Researcher: The target is a DUF1540 domain-containing protein from Cellulosilyticum, and its site consists mostly of loops, with some strand and helix residues. The binder is a nanobody, numbered sequentially rather than by an antibody scheme.

Target: MPKISCSVVSCSYNQGNICSASILNIVGAKANITEETSCSTYINKEKVSNAVDDKVKTGETEAVLCEVETCIYHVRSHCSLADGIEVSNLGEAETYRDTDCLSFERRSE

Starting binder: QLQLVESGGGLVQAGGSMRLSCAASRNSDLGAMGWHRQAPGKQRELVAKIGLLRTHYADSVKGRFTISRDNTKNTVYLQMNSLKVEDTAVYYCAADDSDEGKSYWGQGTQVTVSS

Structure prediction before any mutation:
Amino acid sequence: MPKISCSVVSCSYNQGNICSASILNIVGAKANITEETSCSTYINKEKVSNAVDDKVKTGETEAVLCEVETCIYHVRSHCSLADGIEVSNLGEAETYRDTDCLSFERRSE
Amino acid sequence: QLQLVESGGGLVQAGGSMRLSCAASRNSDLGAMGWHRQAPGKQRELVAKIGLLRTHYADSVKGRFTISRDNTKNTVYLQMNSLKVEDTAVYYCAADDSDEGKSYWGQGTQVTVSS
């Protein structure tokens, strides 16, 4: 299973710039630019920490689901990028909409 | 406390080039680094970012700007070529510190492109 690079430091799944979520989902079906994609798996650390009883399950990533139909790596609702993806945001992220898939490449026509 | 120090801004004529630098005050485990800019009366916008494996540029600067980083110095650079008057803005360095789980911003450096 490829490791998923993630620089979104406010995400509960971010452990040393590696995503620990079992399944990632990238959304933004008709994105034309990277900023229009998002990692919907994102969970803000402060929300989880404030609700200690809601434990975030972590593990090695098993799948990258992808709804971004405009990306060259999108295949049958999955990401086909074999080496894994990079999820980013620069600056503080508070919701999943503040994240993006840095591996996005728009399909040529 | 991580501090980001920008340098390299100033006045340049349209068509010219300029290089911005941003150094982190300590050797931290940084994830993404990059640059935003804000022109008067406009919202701050992303210019370029360099992640762990990949880079990204705003459409308005693609082909003209190049971001790079030197991880041994925790420094990010923005090479700006073919500058236009609309590139005039305060440029802010940003970095995500994985060790602290926090994001940091520099104080900003003014770039002014004259016609």
């Amino acid at each position: 299973m490829p490791k998923i690079s993630c620089s979104v430091v406010s995400c509960s799944y971010n452990q040393g710039n590696i995503c620990s979520a079992s399944i990632l989902n990238i959304v933004g079906a008709k994105a034309n630019i990277t900023e229009e994609t998002s990692c919907s798996t994102y969970i803000n650390k402060e929300k989880v920490s404030n609700a200690v009883d809601d434990k975030v399950k972590t593990g090695e990533t098993e799948a990258v689901l992808c709804e971004v139909e405009t990306c060259i790596y999108h295949v049958r609702s999955h990401c086909s990028l074999a080496d894994g993806i990079e999820v980013s945001n620069l600056g503080e992220a508070e919701t999943y909409r503040d994240t993006d898939c840095l591996s996005f490449e728009r399909r040529s026509e | 406390q991580l501090q980001l120090v920008e340098s390299g801004g100033g006045l340049v004529q349209a068509g010219g080039s300029m290089r911005l630098s941003c150094a982190a005050s300590r050797n931290s485990d940084l994830g993404a680094m990059g640059w935003h800019r804000q022109a008067p009366g406009k919202q701050r916008e992303l210019v370029a970012k360099i992640g762990l494996l990949r880079t990204h540029y705003a459409d308005s600067v693609k082909g003209r700007f190049t971001i790079s980083r030197d991880n041994t110095k925790n420094t990010v650079y923005l090479q700006m070529n073919s500058l236009k008057v609309e590139d005039t803005a305060v440029y802010y360095c940003a970095a995500d510190d994985s060790d602290e789980g926090k994001s940091y911003w520099g104080q900003g450096t003014q770039v002014t492109v004259s016609s």

Modeller: All structures and binding effects here come from prediction, not from laboratory measurement.

Researcher: Binder Gly51, in CDR2, grazes target Glu86 and Leu102. How does G51A compare with the start?

Modeller: It is predicted to outperform it and becomes the running best. Ala51 also brushes target Ser7 and Ser88. Binder Leu46 and Leu52 gain packing, though binder His56 loses a hydrogen bond. The methyl may settle the loop.

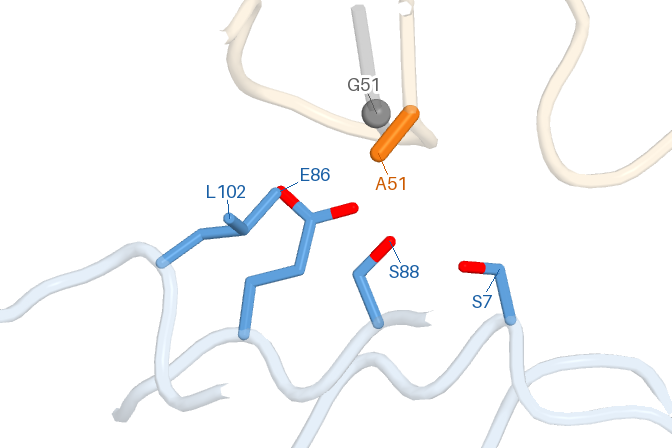
G51A beside target Ser7, Glu86, Ser88 and Leu102, with the old side chain gray, the new orange and target residues blue. The close-ups each come from a single predicted structure, whose polar contacts are dashed; the text goes by what most predictions agree on, which may be fewer bonds.

Researcher: Binder Gly101, in CDR3, skims target Val9 and Lys45. Is the G101F variant stronger or weaker?

Modeller: Predicted weaker. Phe101 packs against both, but binder Leu46 loses target Leu90, so the ring may shift the fit.

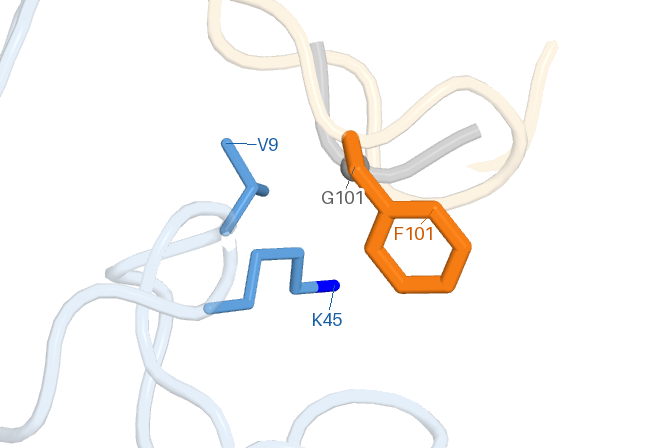
G101F beside target Val9 and Lys45.

Researcher: Binder Ala51 makes only light contacts, while Arg54 packs against target Leu102 and Ser103 and hydrogen-bonds to Ser103 and, through backbone, Glu86. Which word fits A51V with R54M: stronger or weaker?

Modeller: Far weaker in the prediction, with no reliable placement. Branched valine may crowd position 51, but neither edit is isolated.

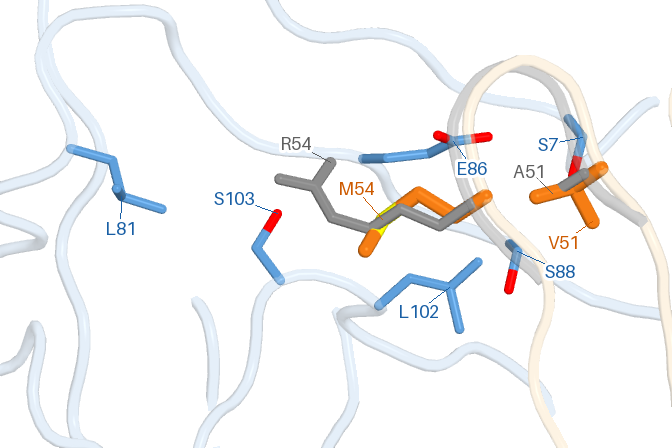
A51V and R54M near target Ser7, Glu86, Leu102 and Ser103.

Researcher: Binder Asp96, in CDR3, lies against target Val9 and Leu90 and hydrogen-bonds to Gly91's backbone. Does D96Q leave binding intact?

Modeller: Expect a change for the worse. The binding mode becomes uncertain, perhaps because glutamine is too long here.

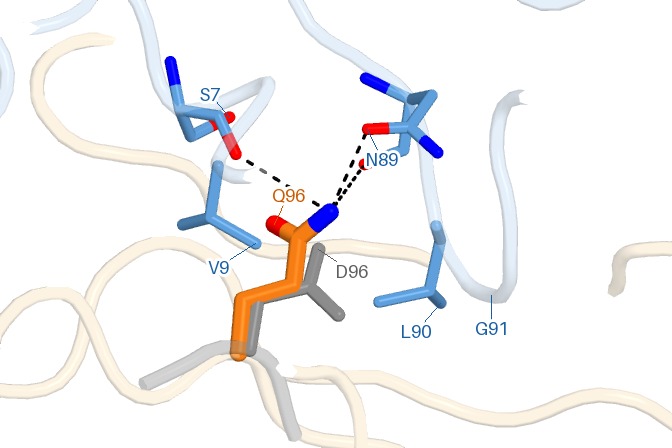
D96Q near target Val9, Leu90 and Gly91.

Researcher: Binder Leu53, in CDR2, rests on target Ser5 and Glu86, with a backbone hydrogen bond to the latter. Would L53G strengthen binding?

Modeller: No, predicted binding stays about the same. Glycine loses the packing but keeps the backbone bond, which seems to matter more.

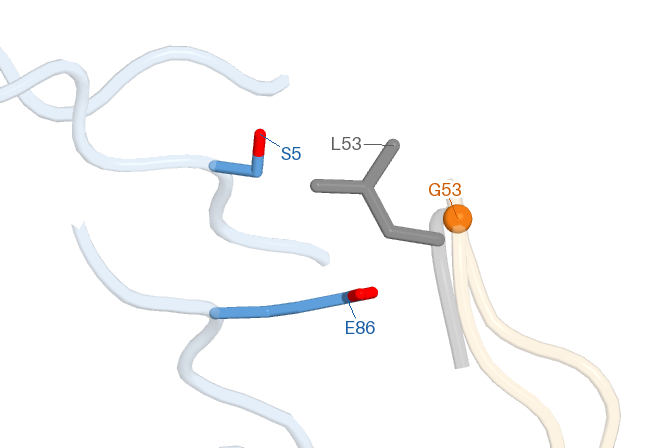
L53G beside target Ser5 and Glu86.

Researcher: Binder Lys49, in CDR2, forms a salt bridge with target Asp100, hydrogen-bonds to Ser88 and lies against Leu90 and Leu102. Is K49A the better binder?

Modeller: No, predicted worse, with no dependable pose. Alanine presumably cannot replace lysine's charged tip and long hydrocarbon stem.

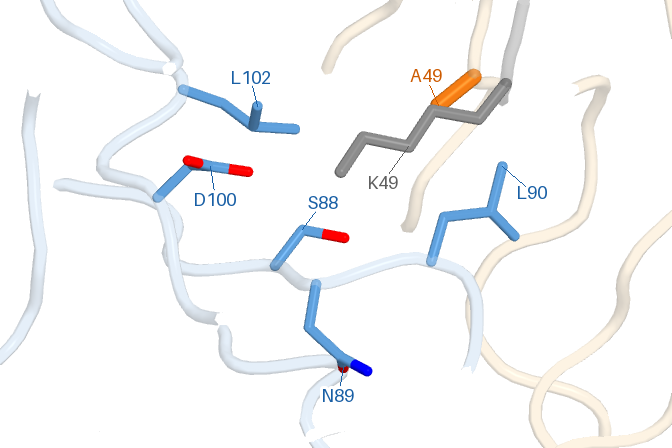
K49A near target Ser88, Leu90, Asp100 and Leu102.

Researcher: Back at binder Asp96, against target Val9, Leu90 and Gly91, how does D96Y compare with the running best?

Modeller: It is predicted to underperform badly, and its placement is unresolved. A ring probably overfills the space even more than glutamine does.

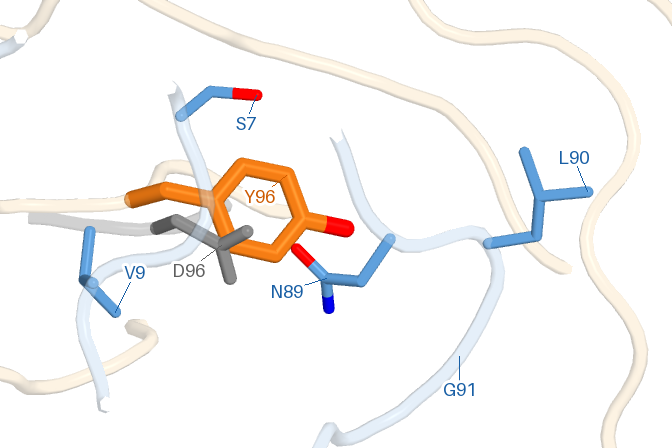
D96Y near target Val9, Leu90 and Gly91.

Researcher: Binder Asp97, in CDR3, just reaches target Val9. Is D97K stronger or weaker?

Modeller: Neither, it is modelled about on par. Lys97 stays marginal, although binder Leu30 and Ala32 gain contacts. Charge appears unimportant here.

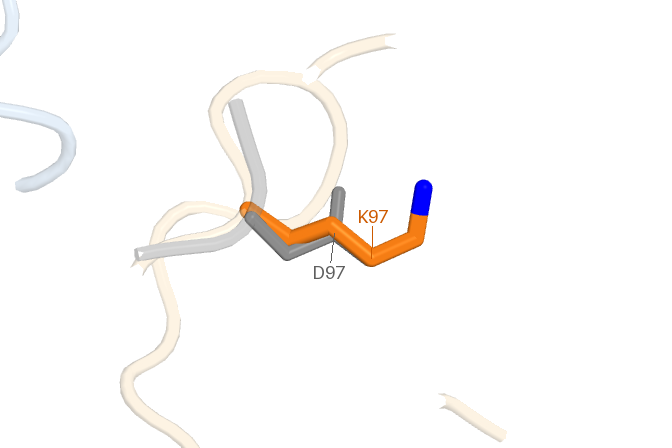
D97K, with no target residue close enough to draw.

Researcher: Binder Ala95, also in CDR3, grazes target Leu90. Pick a word for A95D: stronger or weaker?

Modeller: Much weaker, as computed, with no trustworthy pose. Burying a charge near that leucine may be costly.

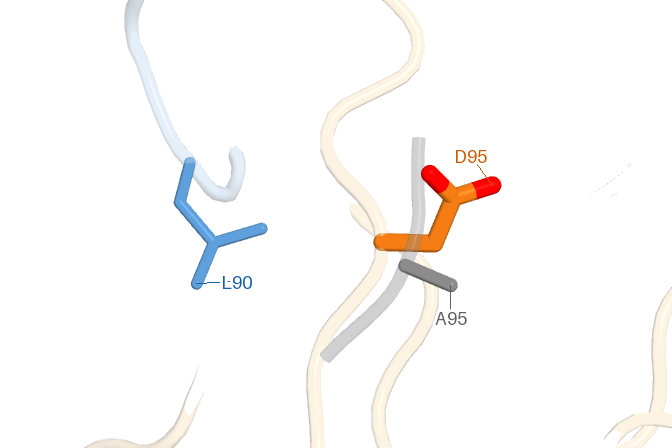
A95D, laid onto the earlier design's pose, near target Leu90.

Researcher: Binder Leu52, in CDR2, covers target Ser5, Cys6, Ser7 and Asn17, with a backbone bond to Glu86. Should L52Y change binding?

Modeller: Expect it to stay intact. Tyr52 retains only the Asn17 packing and the backbone bond, suggesting the rest is dispensable.

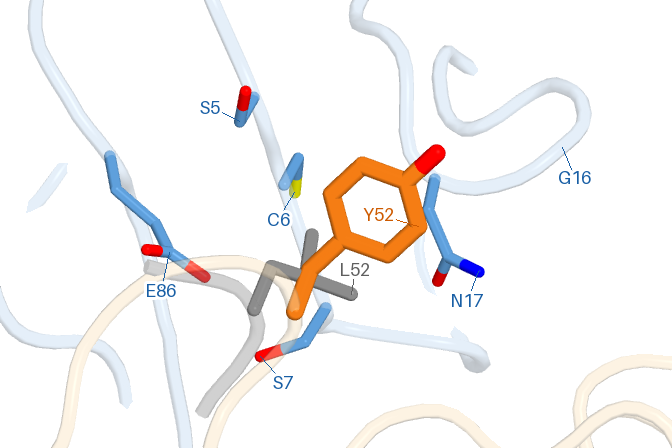
L52Y near target Ser5, Cys6, Ser7, Asn17 and Glu86.

Researcher: Binder Ala32, in CDR1, brushes target Ser7, Asn89 and Leu90. Would A32E strengthen binding?

Modeller: No, predicted binding weakens. Glu32 hydrogen-bonds to target Ser7 and Ser88 and presses on Leu90, but binder Leu46 and Asp96 lose their packing against that leucine. The new bonds may not repay that loss and the burial of a charge.

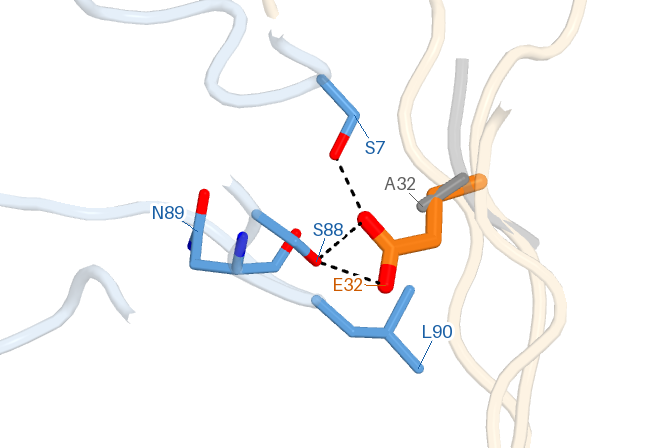
A32E beside target Ser7, Ser88, Asn89 and Leu90.

Researcher: Binder His56, in CDR2, meets target Thr34, Glu35 and Leu102, hydrogen-bonding to Glu35. Binder Ala94, in CDR3, sits against target Leu90. Is H56N with A94W better?

Modeller: No, predicted far worse, with no clear binding mode. Tryptophan may collide with target Leu90, or asparagine may forfeit histidine's contacts; the effects cannot be separated.

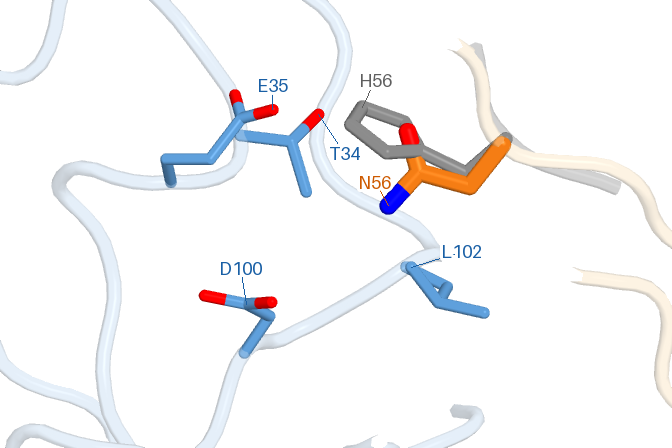
H56N, laid onto the earlier design's pose, near target Thr34, Glu35 and Leu102.

Researcher: Binder Arg54 contacts target Glu86, Leu102 and Ser103. How does R54L compare with the running best?

Modeller: It is predicted to match it. Leu54 loses target Ser103 but keeps the Glu86 backbone bond and Leu102 packing. Arginine seems optional, which casts suspicion on valine in the A51V and R54M pair.

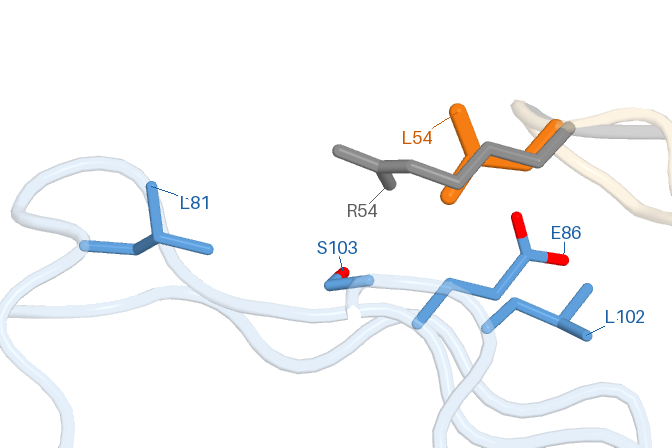
R54L near target Glu86, Leu102 and Ser103.

Researcher: Binder Gly31, in CDR1, lightly touches target Ser7 and Asn17. Is G31P stronger or weaker?

Modeller: Predicted far stronger, so it joins G51A in the running best. Pro31 packs against both residues. Its ring probably fills a gap and stiffens the loop, lowering the cost of ordering it.

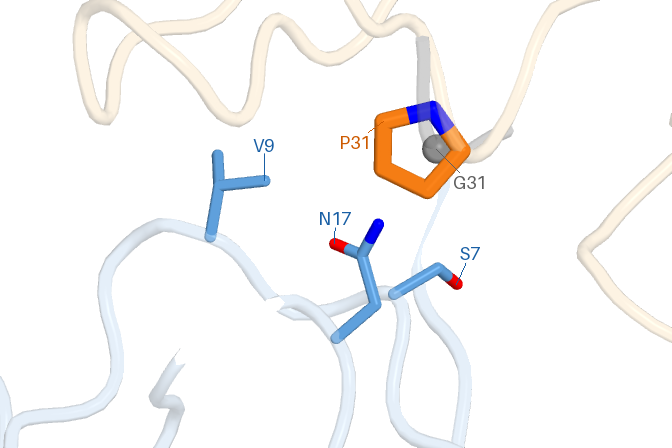
G31P beside target Ser7, Val9 and Asn17.

Researcher: Binder Asp96 engages target Val9, Leu90 and Gly91, while binder Gly101 skims target Val9 and Lys45. Stronger or weaker for D96S with G101R?

Modeller: Stronger in the prediction, and both carry forward. Ser96 keeps only target Val9. Arg101 hydrogen-bonds to the backbone of target Val9, Cys11 and Asn14 and lies along Lys45. Either those bonds or removing aspartate's charge could explain the gain.

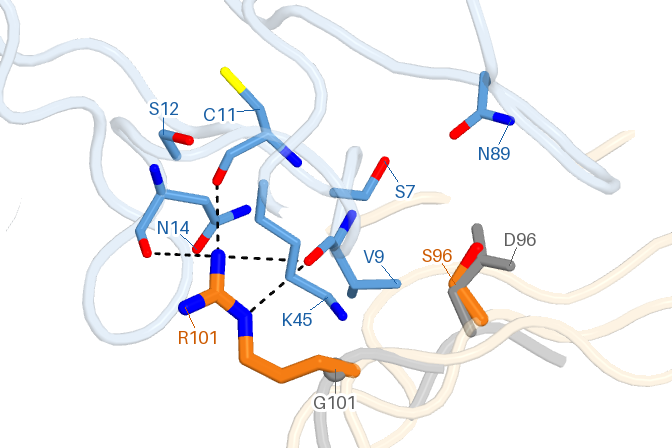
D96S and G101R near target Val9, Cys11, Asn14 and Lys45.

Researcher: Binder Ser103, in CDR3, rests on target Gly91 and Glu92 and hydrogen-bonds to Gly91's backbone. Does S103A change binding?

Modeller: Predicted binding stays intact. Alanine keeps the packing without the bond, so the hydroxyl seems to add little.

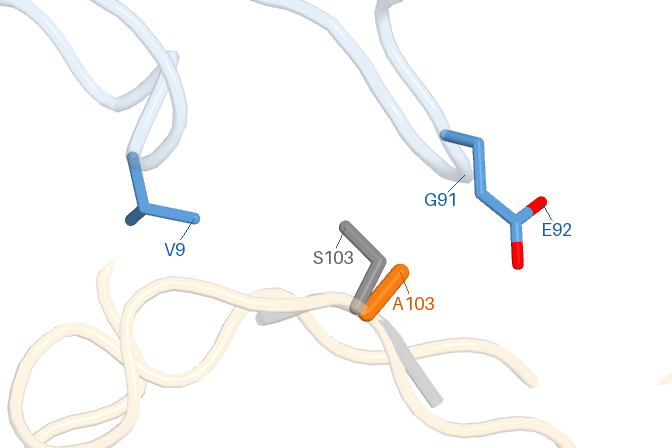
Binder edit S103A near target Val9, Gly91 and Glu92.

Researcher: Binder Ser96 leans on target Val9. Would S96N strengthen binding?

Modeller: Yes, it is predicted stronger and becomes the running best. Asn96 keeps that packing and hydrogen-bonds to the backbone of target Ser7, Asn89 and Gly91, plus Asn89's side chain. A short, neutral amide, both donor and acceptor, apparently fits where glutamine and tyrosine are too large.

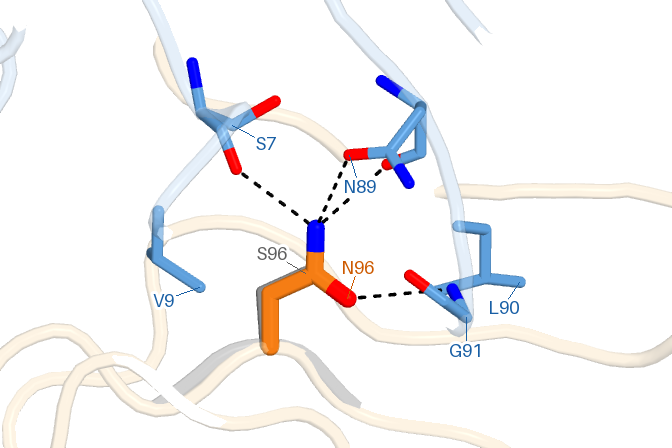
S96N beside target Ser7, Val9, Asn89 and Gly91.

Researcher: Binder Arg101 bonds to target Val9, Cys11 and Asn14 and packs against Lys45. Is R101H better?

Modeller: No, predicted comparable. His101 keeps only the Lys45 packing, so arginine's hydrogen bonds appear unnecessary.

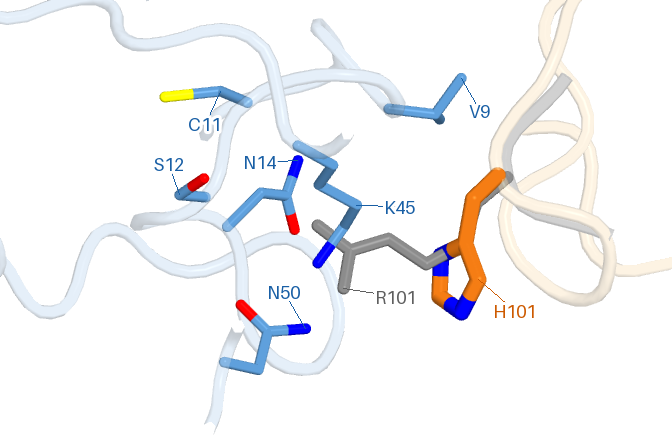
R101H near target Val9, Cys11, Asn14 and Lys45.

Researcher: Starting from those same arginine contacts, how does R101N compare?

Modeller: It is expected to match the running best. Asn101 packs against and hydrogen-bonds to target Lys45, while binder Ser98 loses its bond to target Asn17. Several polar residues seem acceptable here, whereas phenylalanine fares worse than glycine in an earlier background.

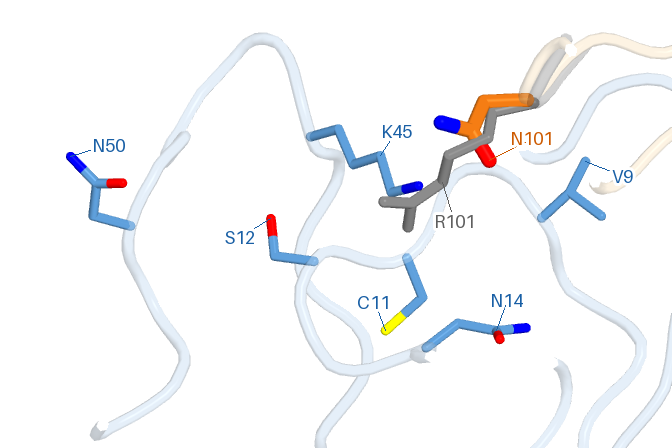
R101N near target Val9, Cys11, Asn14 and Lys45.

Researcher: Which design is best overall?

Modeller: The one carrying G31P, G51A, D96N and G101R relative to the start. It is predicted to bind far better, with a confidently modelled interface.

Final binder: QLQLVESGGGLVQAGGSMRLSCAASRNSDLPAMGWHRQAPGKQRELVAKIALLRTHYADSVKGRFTISRDNTKNTVYLQMNSLKVEDTAVYYCAANDSDERKSYWGQGTQVTVSS

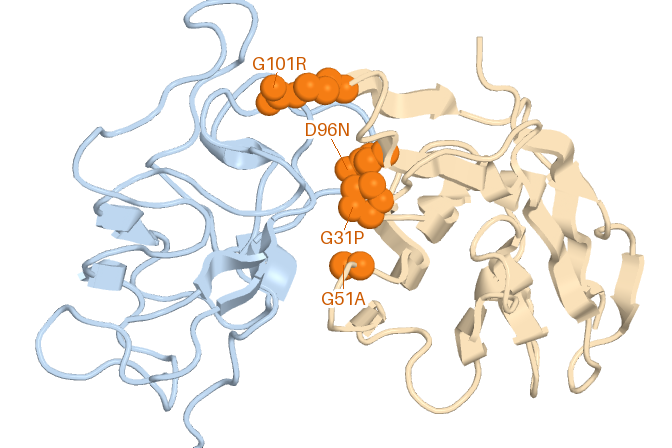
The final complex, with the target pale blue, the binder pale orange and side chains that differ from the start as orange spheres.

Researcher: What does this target want from a binder?

Modeller: The predictions favor proline at binder position 31 against target Ser7 and Asn17, alanine at 51, and asparagine at 96 to bond with the target's loop backbones. They favor keeping binder Lys49 opposite target Asp100, and the CDR2 backbone against target Glu86. Target Leu90 sits among binder His36, Leu46, Lys49 and Ala94, an arrangement that seems worth preserving.

Binder positions 52, 53, 54, 97 and 103 tolerate the single edits described, and 101 accepts arginine, histidine or asparagine. The predictions disfavor acidic residues at 32 and 95, long or bulky ones at 96, and phenylalanine at 101. Extra bulk at 51 or 94 and replacing His56 also look risky, though that evidence comes only from paired edits.